# Designing a nanobody against a CopY family repressor

Our target is a CopY family transcriptional repressor from Flavobacteriia.

Target sequence: MERLTPAEEKVMLRLWKLEKSTVKEIVDLYPNPKPAYNTVSTIVRILERKKFIKHKPMGRGYIYLPKISRDQYRDYLADYILKDYFDGSRNEIVSFYNSTASLSEIL

Starting nanobody, numbered sequentially along the chain: EVKLVESGGGLVQPGGSLRLSCAASGSTSSIRAMGWYRQTPGKQRDLVADILSDGSTDYGDSVKGRFTISRDNTKNTVYLQMNSLKPEDTAVYYCYGLNVNARMYWGQGTQVTVSS

In silico complex, binder last:
């Protein structure tokens, strides 16, 4: 699985919430100031090429759906962090979350 | 910051060819995609072609088979070879760049006119 850029991740988080959508609907979920339509549409095309998104025809346009689930990507990120930042130790990652910082401050 | 410098536009007869180029300078290591959109008066910009950092390409439906995008990896430059040009290809062609943080950069635009 390929790691998302920050821009790609923001689009995927919105598509995972919507479950299926147009590009306009994704843009509408951004806080103000909203990104330009062409910026989001370009990122959607990139994500489709990376096999994170698929499209289906709907009228004269397209509707987009996730091909990779939020849980699948979450599992990938968790494994990446465990491996590279906690030396593969589940005990170290649990200890980190149980340390002096609250989970809400970390999350 | 990224700067995009375009060249190669002009006037051409139907069936003719043009080659556009777009050179990127500045903070180019974060560029995820480069390519072209085109715009006719009163319309939104439409995708013409782009190329990702991994070399994969995409094309607008109306230009598939006639246009070819390519990149010189050593120069941060993309090229658009436009063949079999039609009057409906007449537009301002804008180079774009997209970085990993969704910052979209635009060139100045170059006029392409296909007219008999």
């Amino acid at each position: 699985m390929e790691r998302l850029t920050p821009a790609e991740e923001k689009v995927m988080l919105r598509l995972w919430k919507l479950e299926k959508s147009t590009v306009k609907e994704i843009v509408d979920l951004y806080p103000n100031p909203k990104p330009a339509y062409n910026t989001v549409s370009t990122i959607v095309r990139i994500l489709e090429r990376k096999k994170f998104i698929k499209h289906k025809p709907m009228g004269r346009g397209y509707i987009y759906l996730p091909k990779i689930s939020r849980d699948q990507y979450r599992d990938y990120l968790a494994d990446y962090i465990l491996k590279d930042y906690f030396d593969g130790s589940r005990n170290e990652i649990v200890s980190f979350y149980n340390s002096t910082a609250s989970l809400s401050e970390i999350l | 910051e990224v700067k995009l410098v375009e060249s190669g536009g002009g006037l051409v007869q139907p069936g003719g060819s043009l080659r556009l180029s777009c050179a990127a300078s500045g903070s180019t290591s974060s560029i995820r995609a480069m390519g072209w959109y085109r715009q006719t008066p009163g319309k939104q910009r439409d995708l013409v072609a782009d190329i990702l950092s991994d070399g994969s390409t995409d094309y607008g439906d109306s230009v598939k088979g006639r246009f070819t995008i390519s990149r010189d990896n050593t120069k941060n430059t993309v090229y658009l070879q436009m063949n079999s040009l039609k009057p409906e290809d007449t537009a301002v062609y804008y180079c774009y760049g997209l970085n990993v943080n969704a910052r979209m950069y635009w060139g100045q635009g170059t006029q392409v006119t296909v007219s008999s």

All structures and changes in binding here come from computation, not from experiment.

## Round 1

We begin with S56->N + N101->F, and predicted affinity increases greatly. In the binder's CDR2 loop, S56 only grazes target R49, whereas the longer asparagine hydrogen-bonds to it, including through backbone. In CDR3, N101 skims target P6 and A7, whereas phenylalanine rests against P6, as aromatic rings often do with proline. Either mutation could supply the gain, and we carry both forward.

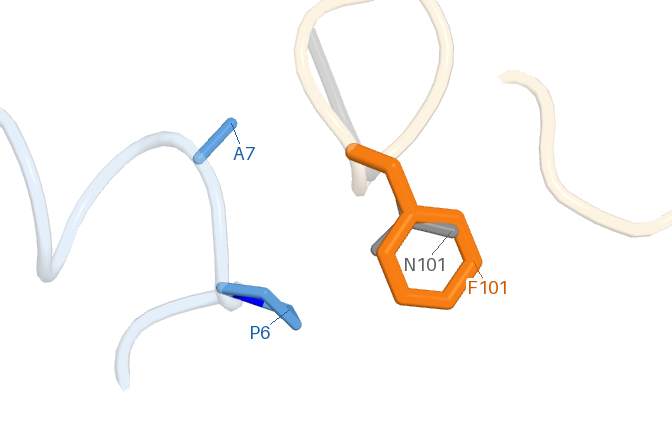
N101->F beside target P6 and A7, with the old side chain gray, the new one orange and target residues blue. In every panel, a dashed line is a polar contact in that particular model; a bond that most other predictions lack is treated as absent in the text.

## Round 2

Next, D50->Q + L52->E + D54->F is expected to reduce affinity sharply. In the best design so far, binder D50 forms salt bridges with target R45 and R49, L52 lies against target I46 and R49, and D54 sits near the like-charged target E2. The variant cannot be placed reliably, so we can only suspect that losing a charge pair and a hydrophobic contact outweighs any relief from repulsion.

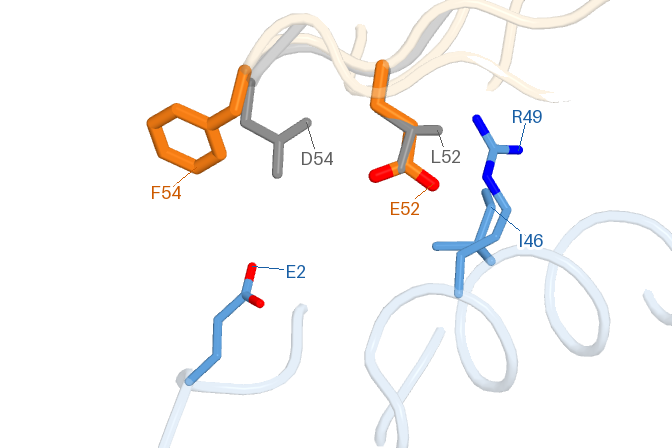
D54->F and L52->E laid onto the earlier pose, near target E2, I46 and R49.

## Round 3

With D50->E + T57->S + Y96->P, predicted affinity is much lower. The binding geometry becomes uncertain, so consider what is replaced. Glutamate keeps the charge facing target R45 and R49 but lengthens its reach, and T57 only brushes R49. Proline removes the ring that meets target T42 and may distort the binder's backbone. We cannot separate these effects.

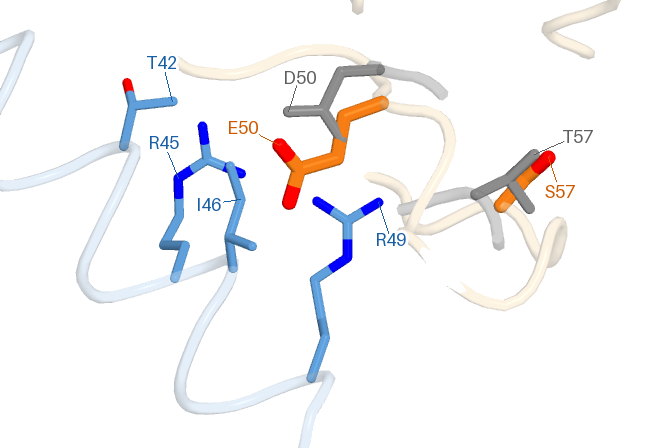
D50->E and T57->S laid onto the earlier pose, with target T42, R45, I46 and R49.

## Round 4

The pair D50->S + D54->G is far inferior by the score. Neither new residue keeps a lasting contact, so the salt bridges from position 50 to target R45 and R49 disappear. Binder N56 also loses its hydrogen bonds, and binder R32 leaves target I46. A new backbone hydrogen bond from binder Y59 to R45 apparently cannot compensate.

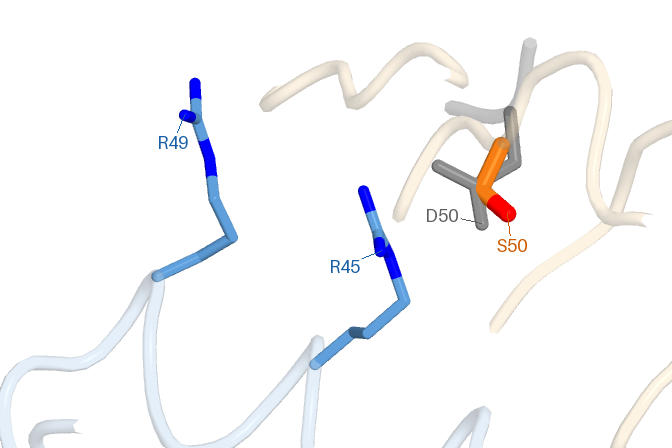
D50->S beside target R45 and R49.

## Round 5

Now take R32->K + D58->F: predicted affinity decreases steeply. In CDR1, R32 forms salt bridges with target E2 and E8 and leans on I46. Lysine, despite its matching charge, merely grazes target T5. Phenylalanine at 58 still meets target R49, but the salt bridges from both D58 and D50 to target R45 are gone. Losing charge pairs in both regions plausibly explains the drop.

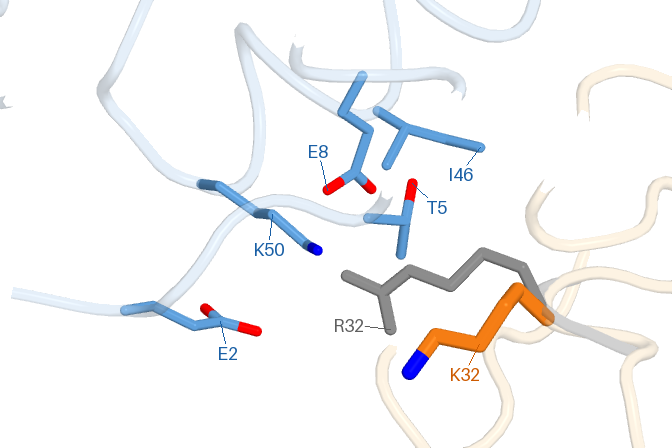
R32->K among target E2, T5, E8, I46 and K50.

## Round 6

For L52->E + F101->M, predicted affinity is far lower, and no dependable pose emerges. Glutamate might seem a partner for target R49, but the leucine it replaces also covers hydrophobic I46, where a charge is probably unwelcome. Meanwhile, methionine removes the ring that rests on target P6.

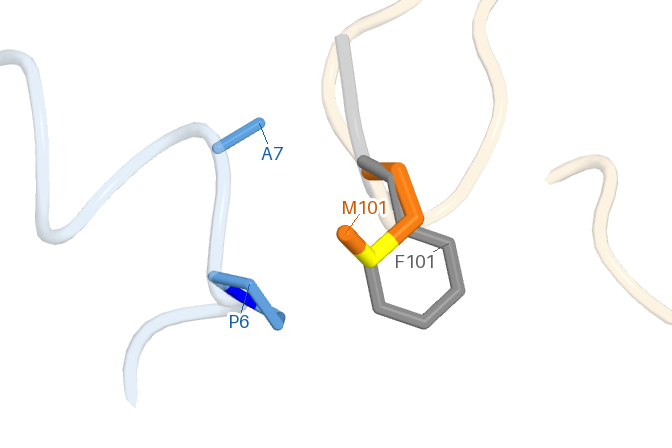
F101->M laid onto the earlier pose, beside target P6 and A7.

## Round 7

The mutations D58->N + L98->V are expected to reduce affinity greatly. Asparagine lacks the charge that D58 offers target R45, and valine may be too short to reach target I43 as L98 does. These remain inferences, since the new contacts cannot be established.

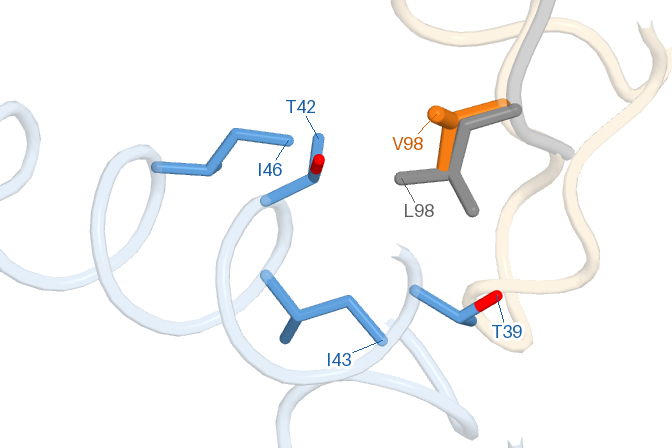
L98->V laid onto the earlier pose, with target T39, T42, I43 and I46.

## Round 8

Predicted affinity decreases markedly with D58->S + V100->E + M104->L. Beforehand, D58 pairs with target R45, M104 touches target T39, and V100 sits against target T5 while its backbone hydrogen-bonds to that of A7. The variant's placement is unresolved, but burying a charge at position 100 could be costly.

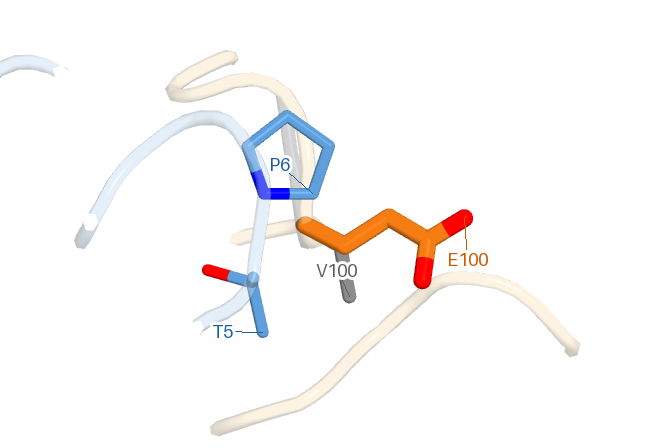
V100->E beside target T5 and P6.

## Round 9

By the score, D54->L + Y96->D + M104->T is greatly inferior. Leucine removes an acid near target E2, but the other mutations shrink the side chains that reach target T42 and T39. Lost coverage of that helix is a reasonable guess, though we have no trustworthy pose to check.

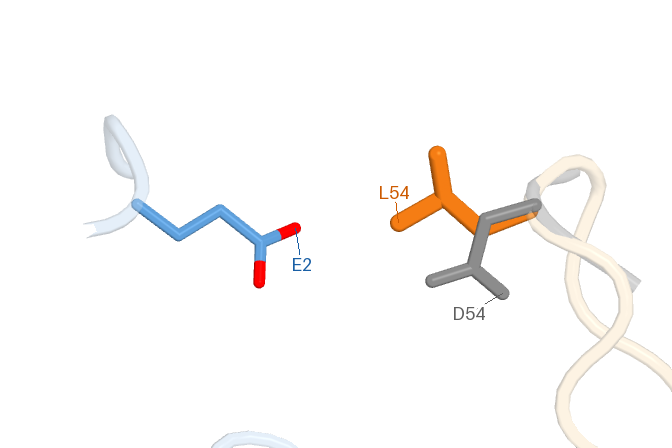
D54->L laid onto the earlier pose, near target E2.

## Round 10

Turning to R32->L + Y96->R + A102->V, we find predicted affinity much lower. Leucine cannot reproduce the salt bridges to target E2 and E8, arginine puts a charge where a ring meets target T42, and valine may crowd target A7. With the geometry uncertain, any of them could be responsible.

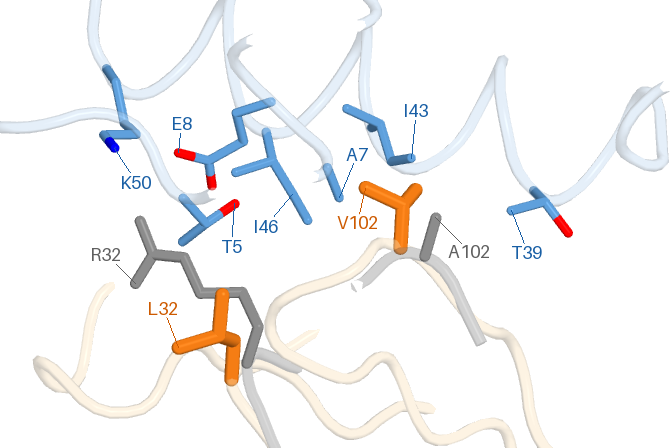
R32->L and A102->V laid onto the earlier pose, with target residues including A7, E8 and I46.

## Round 11

The combination N56->Q + T57->S + D58->G leaves predicted affinity about the same. Position 56 loses its hydrogen bonds to target R49, position 57 still only brushes it, and target R45 loses its salt bridges to binder D58 and D50. A new bridge between binder D54 and target K50 may compensate. The R45 bridges therefore look dispensable in this setting. The round 1 design remains the best design so far.

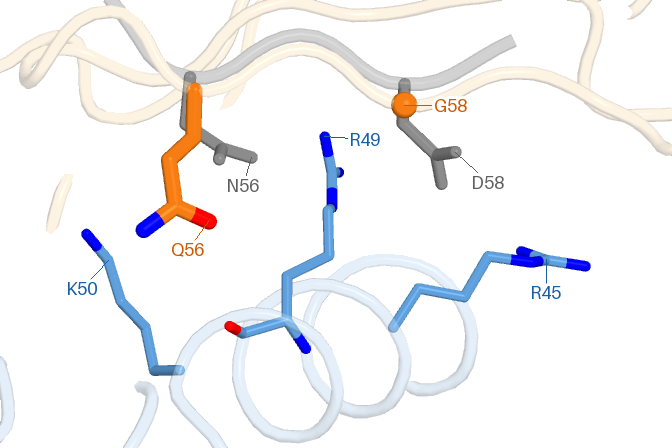
N56->Q and D58->G with target R45, R49 and K50.

## Round 12

With L52->H + L98->R + F101->Y, predicted affinity decreases sharply. The leucines that meet target I46, R49 and I43 become polar or charged, while tyrosine preserves a ring at the position facing target P6. No reliable arrangement emerges, but chemistry points toward the lost leucines.

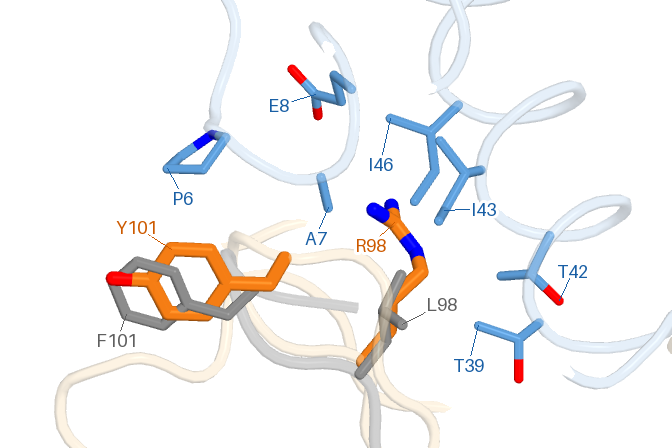
L98->R and F101->Y laid onto the earlier pose, with target residues including P6, I43 and I46.

## Round 13

Within CDR3, V100->I + F101->Y + A102->G is expected to enhance affinity. Isoleucine keeps the contact with target T5 and the backbone hydrogen bond to A7, and also reaches P6. Tyrosine stays against P6, while glycine trades alanine's contact with A7 for glancing ones with target A7 and T39. Fuller coverage of P6 may explain the gain, although no mutation is tested alone. We keep all three.

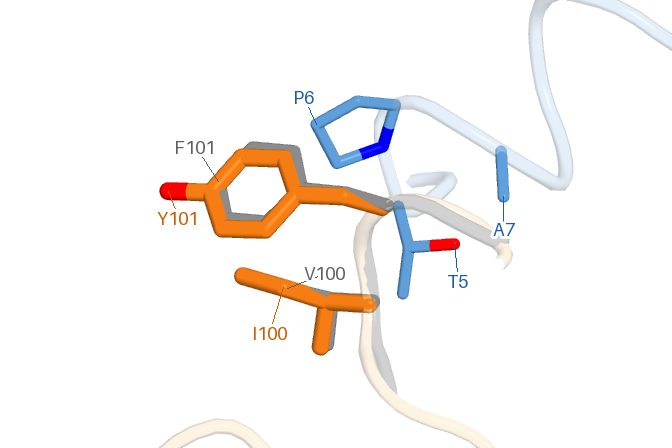
V100->I and F101->Y beside target T5, P6 and A7.

## Round 14

On that background, R32->Y + N99->D + R103->Q is superior by the score. R32 forms salt bridges with target E2 and E8, but also sits near positively charged K50. Tyrosine avoids that repulsion, hydrogen-bonds to E8 and fits against target T5, E8 and I46. Binder positions 99 and 103 have no persistent contacts before or after, yet their altered charge could matter too. All three mutations go forward.

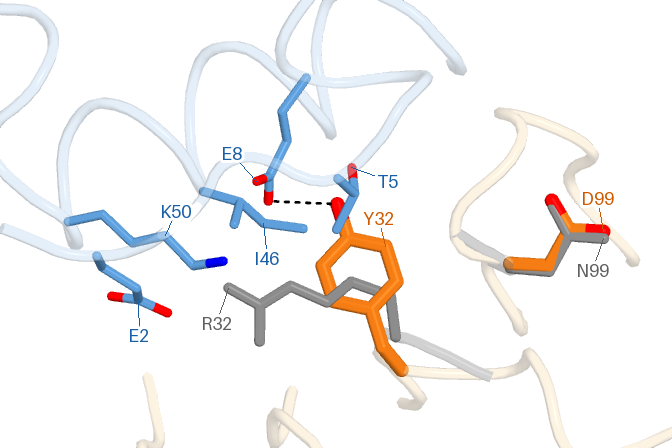
R32->Y and N99->D with target E2, T5, E8, I46 and K50.

## Round 15

Now Y32->Q + L52->S + G102->D gives much lower predicted affinity than the best design so far. Aspartate gains a salt bridge to target K10 and contact with A7. However, position 32 exchanges its broad contacts for target I43, serine at 52 leaves target I46 and R49 to skim N38 and T42, and binder N56 loses its hydrogen bonds. The binder seems to shift, giving up more than it gains.

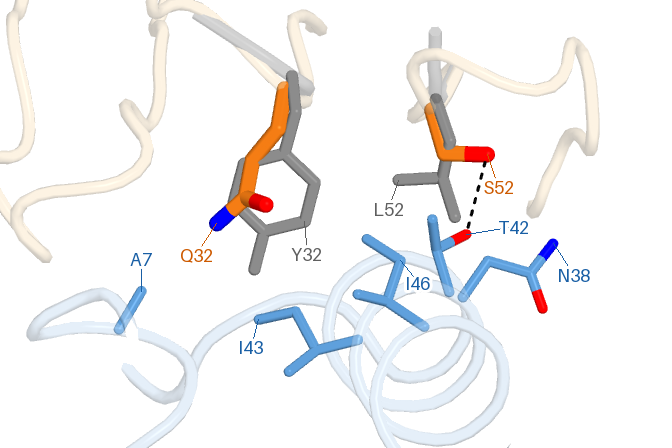
Y32->Q and L52->S, with the old binder laid onto the new pose, near target A7, N38, T42, I43 and I46.

## Round 16

Predicted affinity is essentially unchanged by S53->T + N56->S. Position 53 has no stable contact either way, and serine at 56 gives up the hydrogen bonds to target R49. As in round 11, those bonds appear expendable. This hints that the ring at 101 matters more in round 1, without isolating it. We keep neither mutation.

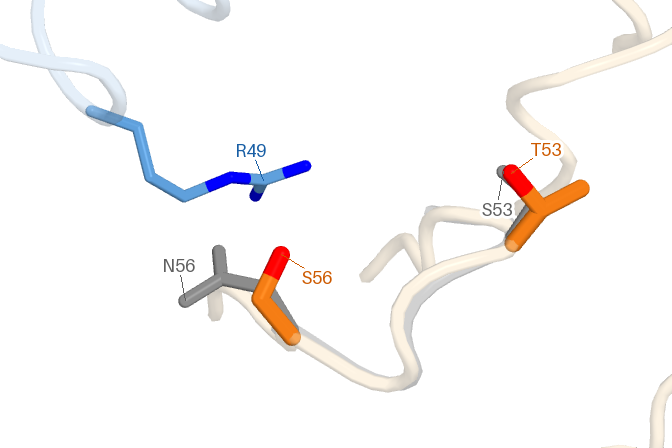
N56->S and S53->T near target R49.

## What this target wants

The overall best design comes from round 14, with predicted affinity far higher than at the start. It carries R32->Y + S56->N + N99->D + V100->I + N101->Y + A102->G + R103->Q.

Final sequence: EVKLVESGGGLVQPGGSLRLSCAASGSTSSIYAMGWYRQTPGKQRDLVADILSDGNTDYGDSVKGRFTISRDNTKNTVYLQMNSLKPEDTAVYYCYGLDIYGQMYWGQGTQVTVSS

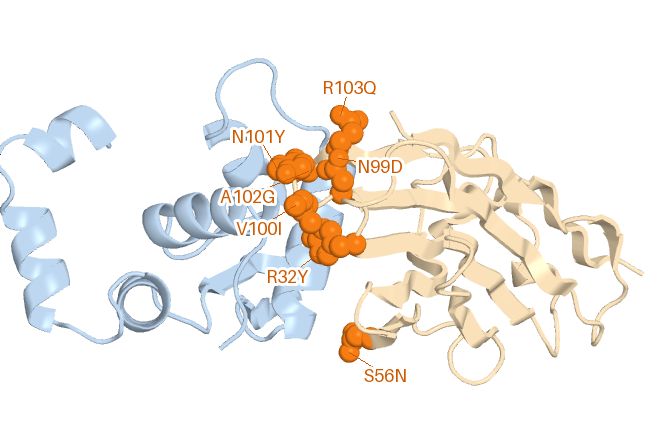
The final complex, with the target pale blue, the binder pale orange and side chains that differ from the start as orange spheres.

The predictions favor aromatic and hydrophobic coverage of the target from T5 to E8: tyrosine at binder position 32, isoleucine at 100 with its backbone bonded to A7, and an aromatic ring at 101 against P6. Along the target helix from T39 to R49, they favor retaining binder M104 on T39, Y37 and Y96 on T42, L98 on I43, L47 on R45 and L52 on I46 and R49.

They also favor keeping binder D50, which ends up paired with target R49. Every variant replacing it fares much worse, though always alongside other mutations. Binder position 56 looks more tolerant, and 58 can lose its charge in at least one combination.

What the predictions disfavor are combinations that put charged or small polar residues at binder positions 52, 96, 98 or 100. A new salt bridge is not expected to help if it costs the close fit across this surface.